# Fitting a helical minibinder to a Bacillales thioredoxin

The site on this thiol-disulfide isomerase/thioredoxin from Bacillales poses a problem of mixed chemistry. Aliphatic and aromatic side chains from helix and strand lie among lysines, glutamates and polar loops, and a binder has to accommodate them all on one face. Every structure and binding effect described here is computed, and none is measured.

The target sequence is: MKEMMELTSLDMVERFVSEHELSFLYVSQTNCSVCHALLPKIKMLLEEYPKIQLGHIDIHNVESIAEKYMIFTAPIMLLIIEQKEYVRADRFVRFNELKHKLDQIYELYTQSM

The starting minibinder, 87 residues long, is: SAREIHKRLIEEAEEILKKTKDEETRFGVQLFMLLARRMLKNGVDPERAMDKILEYLDSGVIPDPEVKKKLEDATKKAKEKIKKVQQ

Here is the predicted structure of the unmutated complex.
């Protein structure tokens, strides 16, 4: 079961991305049916990547995150490595494309050890 | 030093990334940089690191042939410099 940490402040987000080598941020908002529907599928996918840490953000709780990561809609999915964005997806995500990018990143993670 | 040559390769890739518009090519350059930075951080043998980067480039993940060529040339030059410094 993929663990998910609720991030309720900018400080928590910043600590999360700084403390983990591979940080996946799922940004949602209140009353977002698409956000609710996609999250279980994301959690299932991320079980394939034990080193990817999953953080959840309700955008209404952390307004400054929208400016920091240029977030204009929900849901937004971000993979952050060493403070840099490598993957960005929205509600039109194609899971085969997302999985392909994650596989490439994860393979490089293994090779760079 | 070999570490400085390795760091300069990463800096050169960052400049290429800034000028790259194609999303798929940008992702490939970002992965090039990820691989290079992590090998530097983890202390991988510098010459072996260049060989691994060349293998990555040869795998076809960067679709723009001009960008691929630039990174290949820069990596080969870095490898040559590393060989000279370590002789």
């Amino acid at each position: 079961m993929k663990e998910m940490m609720e991030l309720t402040s900018l400080d928590m987000v910043e600590r999360f991305v700084s403390e983990h080598e591979l940080s996946f941020l799922y940004v949602s908002q209140t009353n977002c049916s698409v956000c609710h529907a996609l999250l279980p599928k994301i959690k299932m996918l991320l079980e394939e990547y034990p080193k990817i840490q999953l953080g959840h953000i309700d955008i209404h709780n952390v307004e400054s995150i929208a400016e920091k990561y240029m977030i204009f809609t929900a849901p937004i999915m971000l993979l952050i490595i060493e403070q840099k964005e490598y993957v960005r997806a929205d509600r039109f995500v194609r899971f085969n494309e997302l999985k392909h990018k994650l596989d490439q990143i994860y393979e490089l993670y293994t090779q760079s050890m | 030093s070999a570490r400085e040559i390795h760091k300069r390769l990463i800096e050169e890739a960052e400049e290429i990334l800034k000028k790259t518009k194609d999303e798929e090519t940008r992702f490939g350059v970002q992965l090039f940089m990820l691989l290079a930075r992590r090998m530097l951080k983890n202390g991988v043998d510098p010459e072996r690191a260049m060989d691994k980067i060349l293998e990555y480039l040869d795998s076809g993940v960067i679709p723009d042939p001009e960008v691929k060529k630039k990174l290949e040339d820069a990596t080969k030059k870095a490898k040559e410099k590393i060989k000279k410094v370590q002789q």

The binder works mainly through helix 2, which runs from F27, against target K101 and I105, to N42, at target S112. Each design is made from the incumbent, the best design so far, and compared with it.

## Around target L108 and Y86

The first design combines L to H at position 31 with R to E at position 37. Binder L31 rests on target Q104 and L108, while R37 lies against target K84 and hydrogen-bonds to Y86. Predicted affinity worsens sharply, and the start remains the incumbent. The variant cannot be placed reliably on the target, so there are no new contacts to read. A polar ring may suit the leucine's surroundings poorly, but either replacement could be responsible.

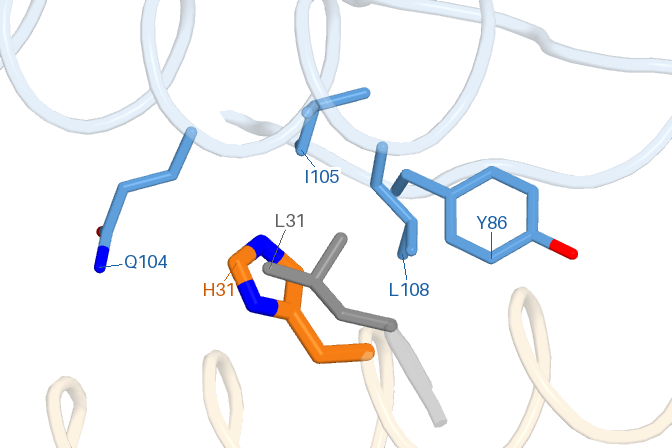
L to H at position 31, with the old side chain gray, the new one orange, and target Y86, Q104, I105 and L108 blue. Here and below, any dashes link polar atoms that lie close in one sampled model; the discussion ignores those that don't recur across predictions.

Next comes Y to L at position 56, on helix 3, where the tyrosine leans on target L108. This replacement raises predicted affinity a great deal, and the design becomes the incumbent. L56 still meets target L108, binder L31 now reaches target I105, and binder K41 reaches target E82, although binder R38 loses its salt bridge to target E21. The smaller side chain probably lets helix 2 settle more snugly.

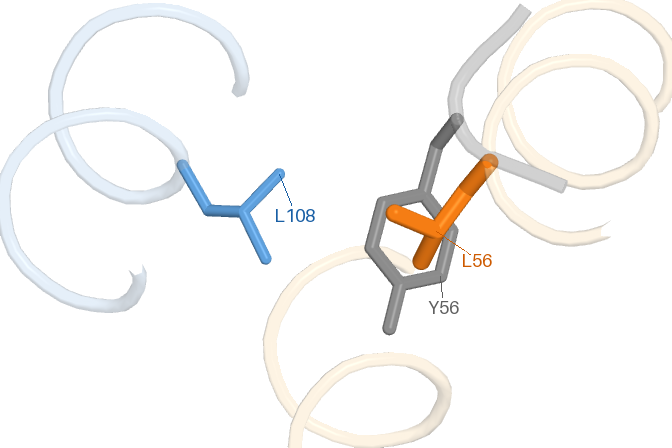
Y to L at position 56, beside target L108.

The next design pairs E to D at position 14 with R to K at position 37. Binder E14, on helix 1, has no persistent partner, while R37 contacts target Y86 and the like-charged K84. Binding is expected to decrease relative to the incumbent. D14 finds no partner either, and K37 loses the packing and hydrogen bond while staying near target K84. Repulsion without compensating contacts is a plausible cause, though the two replacements are not separated.

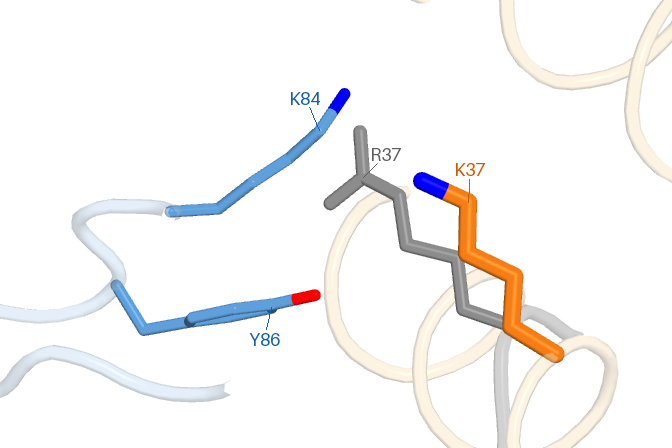
R to K at position 37, near target K84 and Y86.

## The face of the target helix

With L to Y at position 31, the residue replaced sits against target Q104, I105 and L108. The model suggests that this leaves affinity lower than before. Y31 keeps those neighbors and adds a hydrogen bond to the Q104 backbone. Elsewhere, binder E14 gains a salt bridge and R38 changes partners, while K41 and N42 lose contacts with target E82 and S112. The ring may be shifting the binder at a cost the new bonds cannot repay.

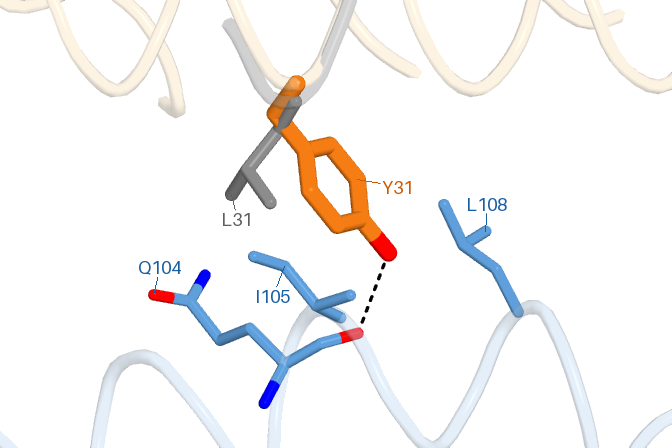
L to Y at position 31, against target Q104, I105 and L108.

One turn along is L to F at position 34, where leucine spans target I81 and Y86 on the strands and I105 and L108 on the helix. This binder is predicted to bind less avidly than the incumbent. F34 keeps those contacts and adds target Y109, but binder F27 comes off target I105. The space seems well filled by leucine already.

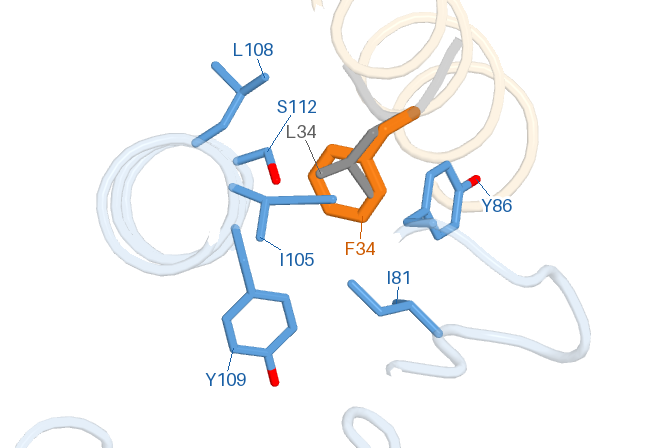
L to F at position 34, among target I81, Y86, I105, L108 and Y109.

## The strand carrying Y86

Now take Q to L at position 30 together with R to L at position 37. Binder Q30 rests on target Y86 and hydrogen-bonds to the E85 backbone, and R37 still contacts target K84 and Y86. The prediction is that this variant binds better, so both replacements are carried forward. L30 lies on target Y86, L37 only grazes it, and binder M33 now meets target K84. Nonpolar cover for the ring and relief of charge repulsion may outweigh the lost hydrogen bonds, but neither replacement can be credited alone.

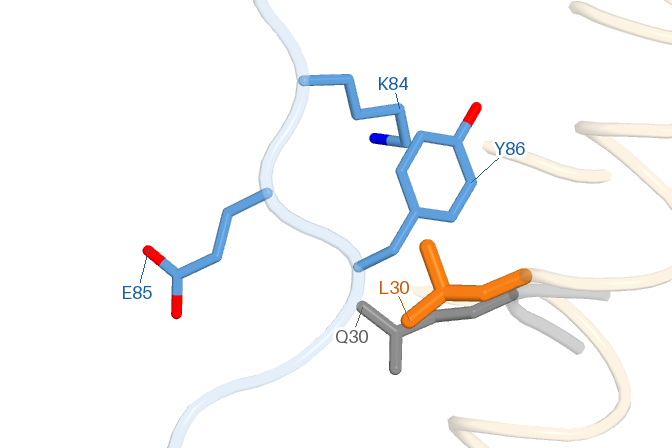
Q to L at position 30, beside target K84, E85 and Y86.

The following design makes L to W at position 30, replacing the leucine on target Y86. Computed affinity worsens greatly. No dependable bound arrangement emerges, so it is only an inference that the indole is too large to fit against the strand.

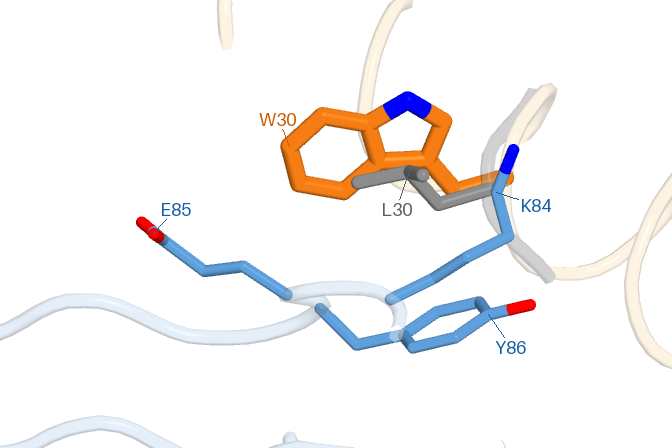
L to W at position 30, with target K84, E85 and Y86.

## The target's loops and C-terminal tail

At the end of helix 2, N to L at position 42 replaces an amide that hydrogen-bonds to the backbone of target S112. The effect is to raise predicted affinity, and this design takes over as incumbent. L42 settles on target M113, as do binder L35, M39 and V44, while binder R38 gives up a salt bridge to target E82. A small hydrophobic cluster around the terminal methionine is the likely gain.

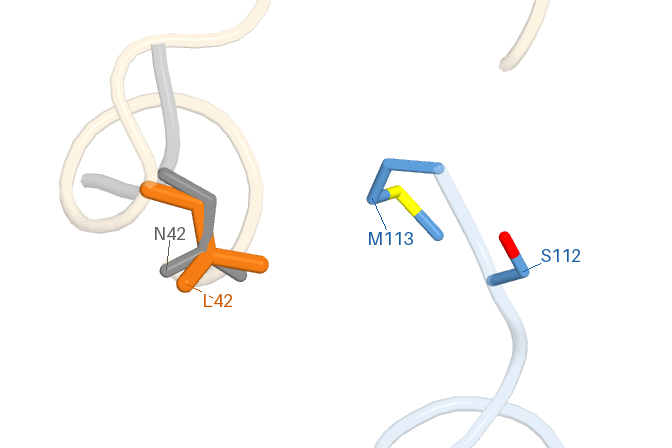
N to L at position 42, by target S112 and M113.

Next door is K to R at position 41, where the lysine lies along target E82 and forms a salt bridge with it. Binding is expected to stay about level, and the incumbent keeps its lysine. Arginine makes the same contacts, which suggests that either cation serves.

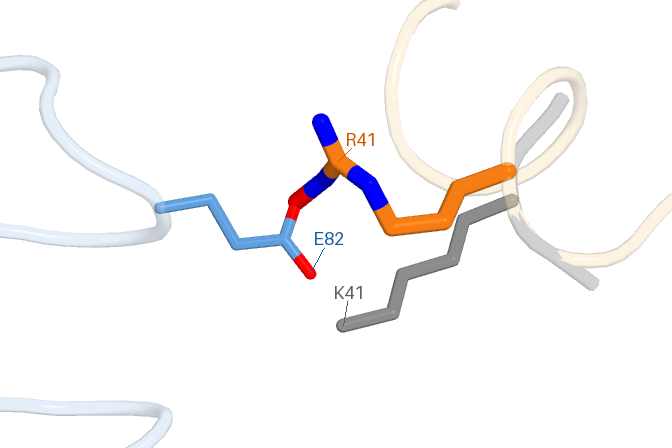
K to R at position 41, facing target E82.

In R to V at position 38, the outgoing arginine lies against target Y109 and hydrogen-bonds to both its side chain and its backbone. The model puts affinity lower than before. V38 still touches Y109 but cannot make those bonds, and binder L35, M39 and V44 lose target M113. Although binder L37 gains target E82, the arginine probably matters more by steadying the approach to the tail.

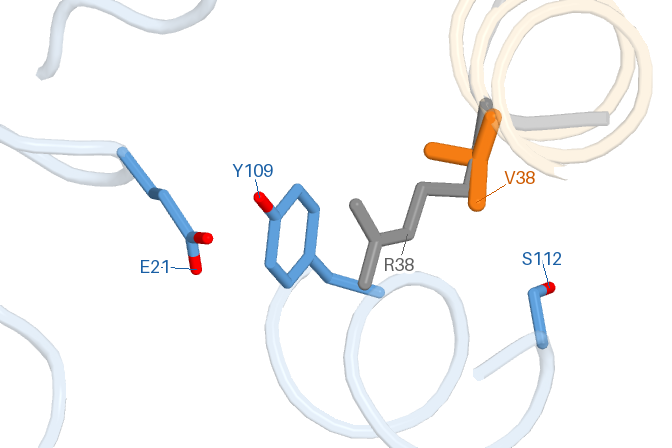
R to V at position 38, with target E21, Y109 and S112.

## The center and its strand-side rim

Back in the center, L to F at position 31 exchanges the leucine lying on target Q104, I105 and L108. By prediction, this binder holds the target less avidly than the incumbent. F31 keeps the same partners, but binder F27 loses target Q104, binder L35 loses target M113, and binder R38 trades a hydrogen bond to target Y109 for a salt bridge to E21. Since tyrosine also fares worse here, ring bulk looks like the shared problem.

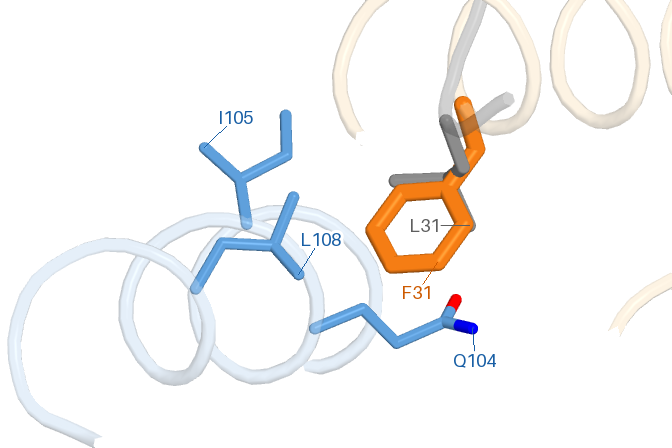
L to F at position 31, against target Q104, I105 and L108.

At the rim, L to Y at position 37 replaces a side chain that just brushes target Y86. The upshot is a variant predicted to bind worse. Y37 makes only glancing contact with target E82, and binder K41 stops packing there. The ring may disturb the lysine while offering little itself.

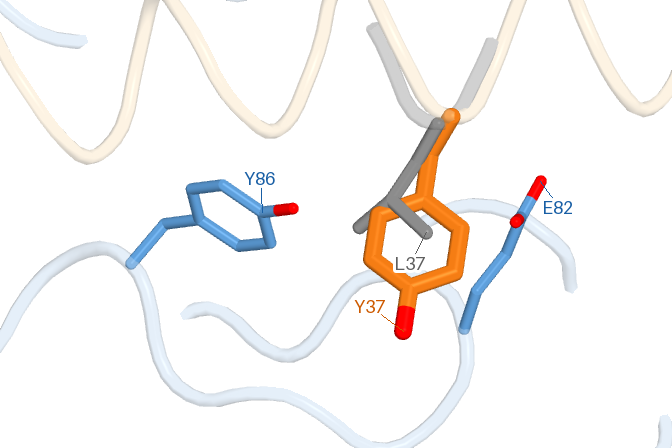
L to Y at position 37, near target E82 and Y86.

Another design joins M to L at position 33 with V to I at position 67. Binder M33 touches target K84, whereas V67, on helix 4, has no lasting target contact. Predicted affinity is roughly maintained, and neither replacement is kept. L33 still meets target K84, and I67 stays out of the interface. Binder R38 regains its salt bridge to target E82 as binder L35 and V44 lose target M113, changes that may cancel.

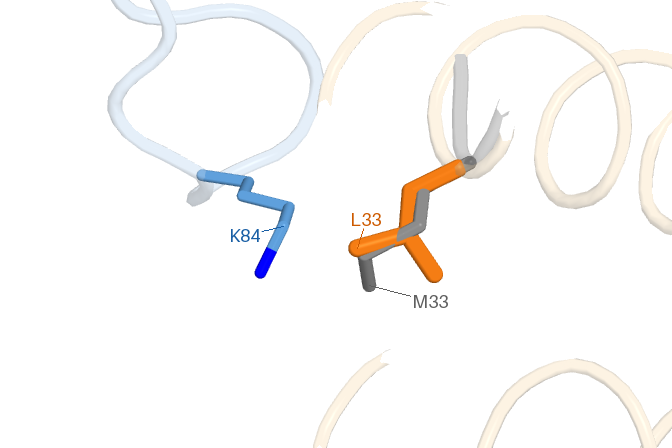
M to L at position 33, beside target K84.

## From target L108 to M113

The next pairing is L to D at position 31 with L to E at position 42. The first leucine contacts target Q104, I105 and L108, and the second contacts target M113. Together the replacements lower predicted affinity drastically, leaving no trustworthy model of the complex. Burying carboxylates against nonpolar side chains would carry a heavy desolvation cost, though the share of each is unknown.

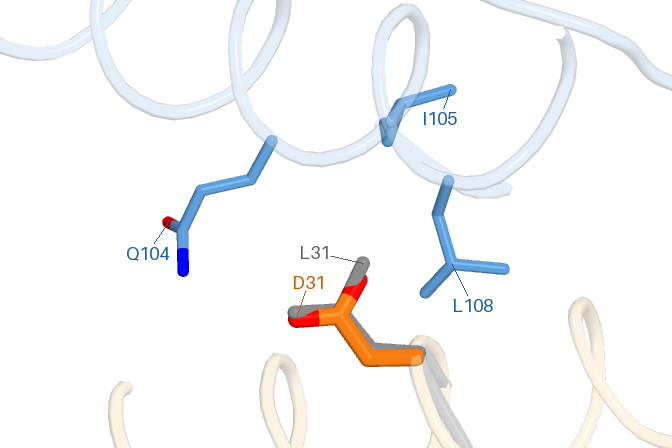
L to D at position 31, laid onto the earlier design's pose, with target Q104, I105 and L108.

With L to F at position 35, the residue replaced bridges target L108 and M113. Binding is expected to fall below the incumbent's. F35 holds both and adds target S112, but binder L56 loses target L108. The ring probably crowds helix 3 away from their shared partner.

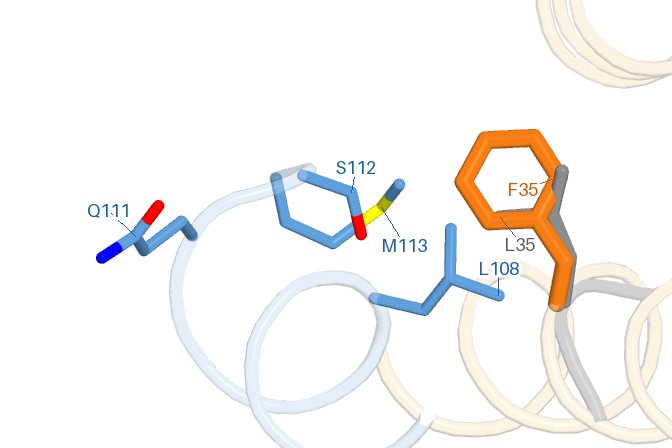
L to F at position 35, among target L108, Q111, S112 and M113.

Then come L to Y at position 42 and V to I at position 44, in the adjoining loop. Both original residues touch target M113. The model suggests that the pair leaves affinity lower. I44 keeps the methionine, but Y42 leaves it and merely skims target E21, while binder K41 and L56 lose their packing on target E82 and L108. A disrupted methionine cluster is a reasonable guess, without assigning it to one replacement.

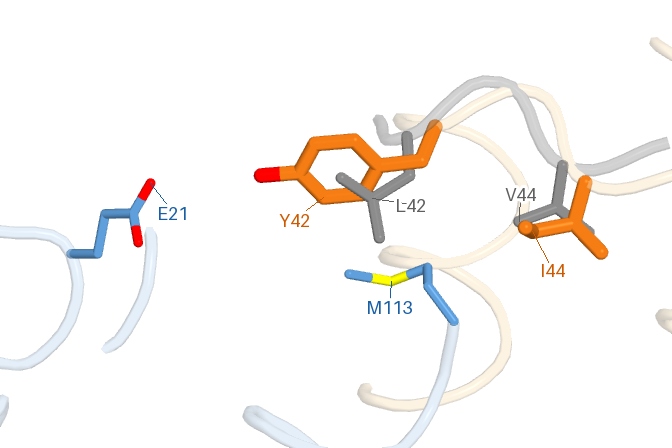
L to Y at position 42 and V to I at position 44, with target E21 and M113.

## The edge at target K84

On helix 1, L to E at position 17 replaces a leucine in faint contact with target K84. This binder is predicted to bind about as avidly as the incumbent, which stays. E17 forms a salt bridge with K84, but an ion pair at the edge may do little more than repay the water it displaces.

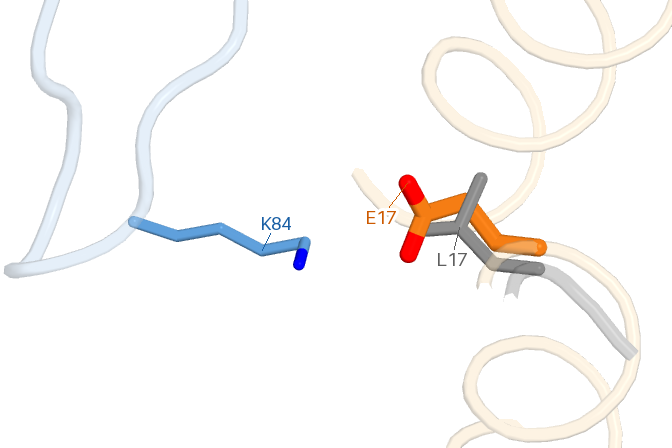
L to E at position 17, beside target K84.

## The whole interface

The best design overall carries leucine in place of binder Q30, R37, N42 and Y56. Its interface is confidently modelled, and it is predicted to bind far better than the start.

Its sequence is: SAREIHKRLIEEAEEILKKTKDEETRFGVLLFMLLALRMLKLGVDPERAMDKILELLDSGVIPDPEVKKKLEDATKKAKEKIKKVQQ

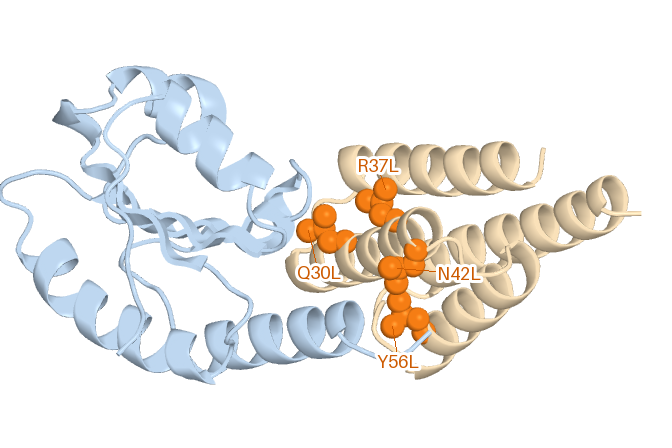
The final complex, with the target pale blue, the binder pale orange, and side chains that differ from the start as orange spheres.

The predictions favor a leucine-sized, nonpolar core. Binder positions 31, 34, 35 and 56 surround target L108, with F27 farther along the target helix. Leucine at 30 covers target Y86 and is favored together with leucine at 37. Leucine at 42 joins binder L35, M39 and V44 around target M113.

Around that core, they favor arginine at 38 to hydrogen-bond with target Y109, and either lysine or arginine at 41 to pair with target E82. An added salt bridge from position 17 brings no clear predicted gain.

What they disfavor is extra bulk or buried charge. Every design that introduces an aromatic ring at 30, 31, 34, 35, 37 or 42 is predicted to bind worse, even when the ring adds contacts of its own, and so is the design with carboxylates at both 31 and 42.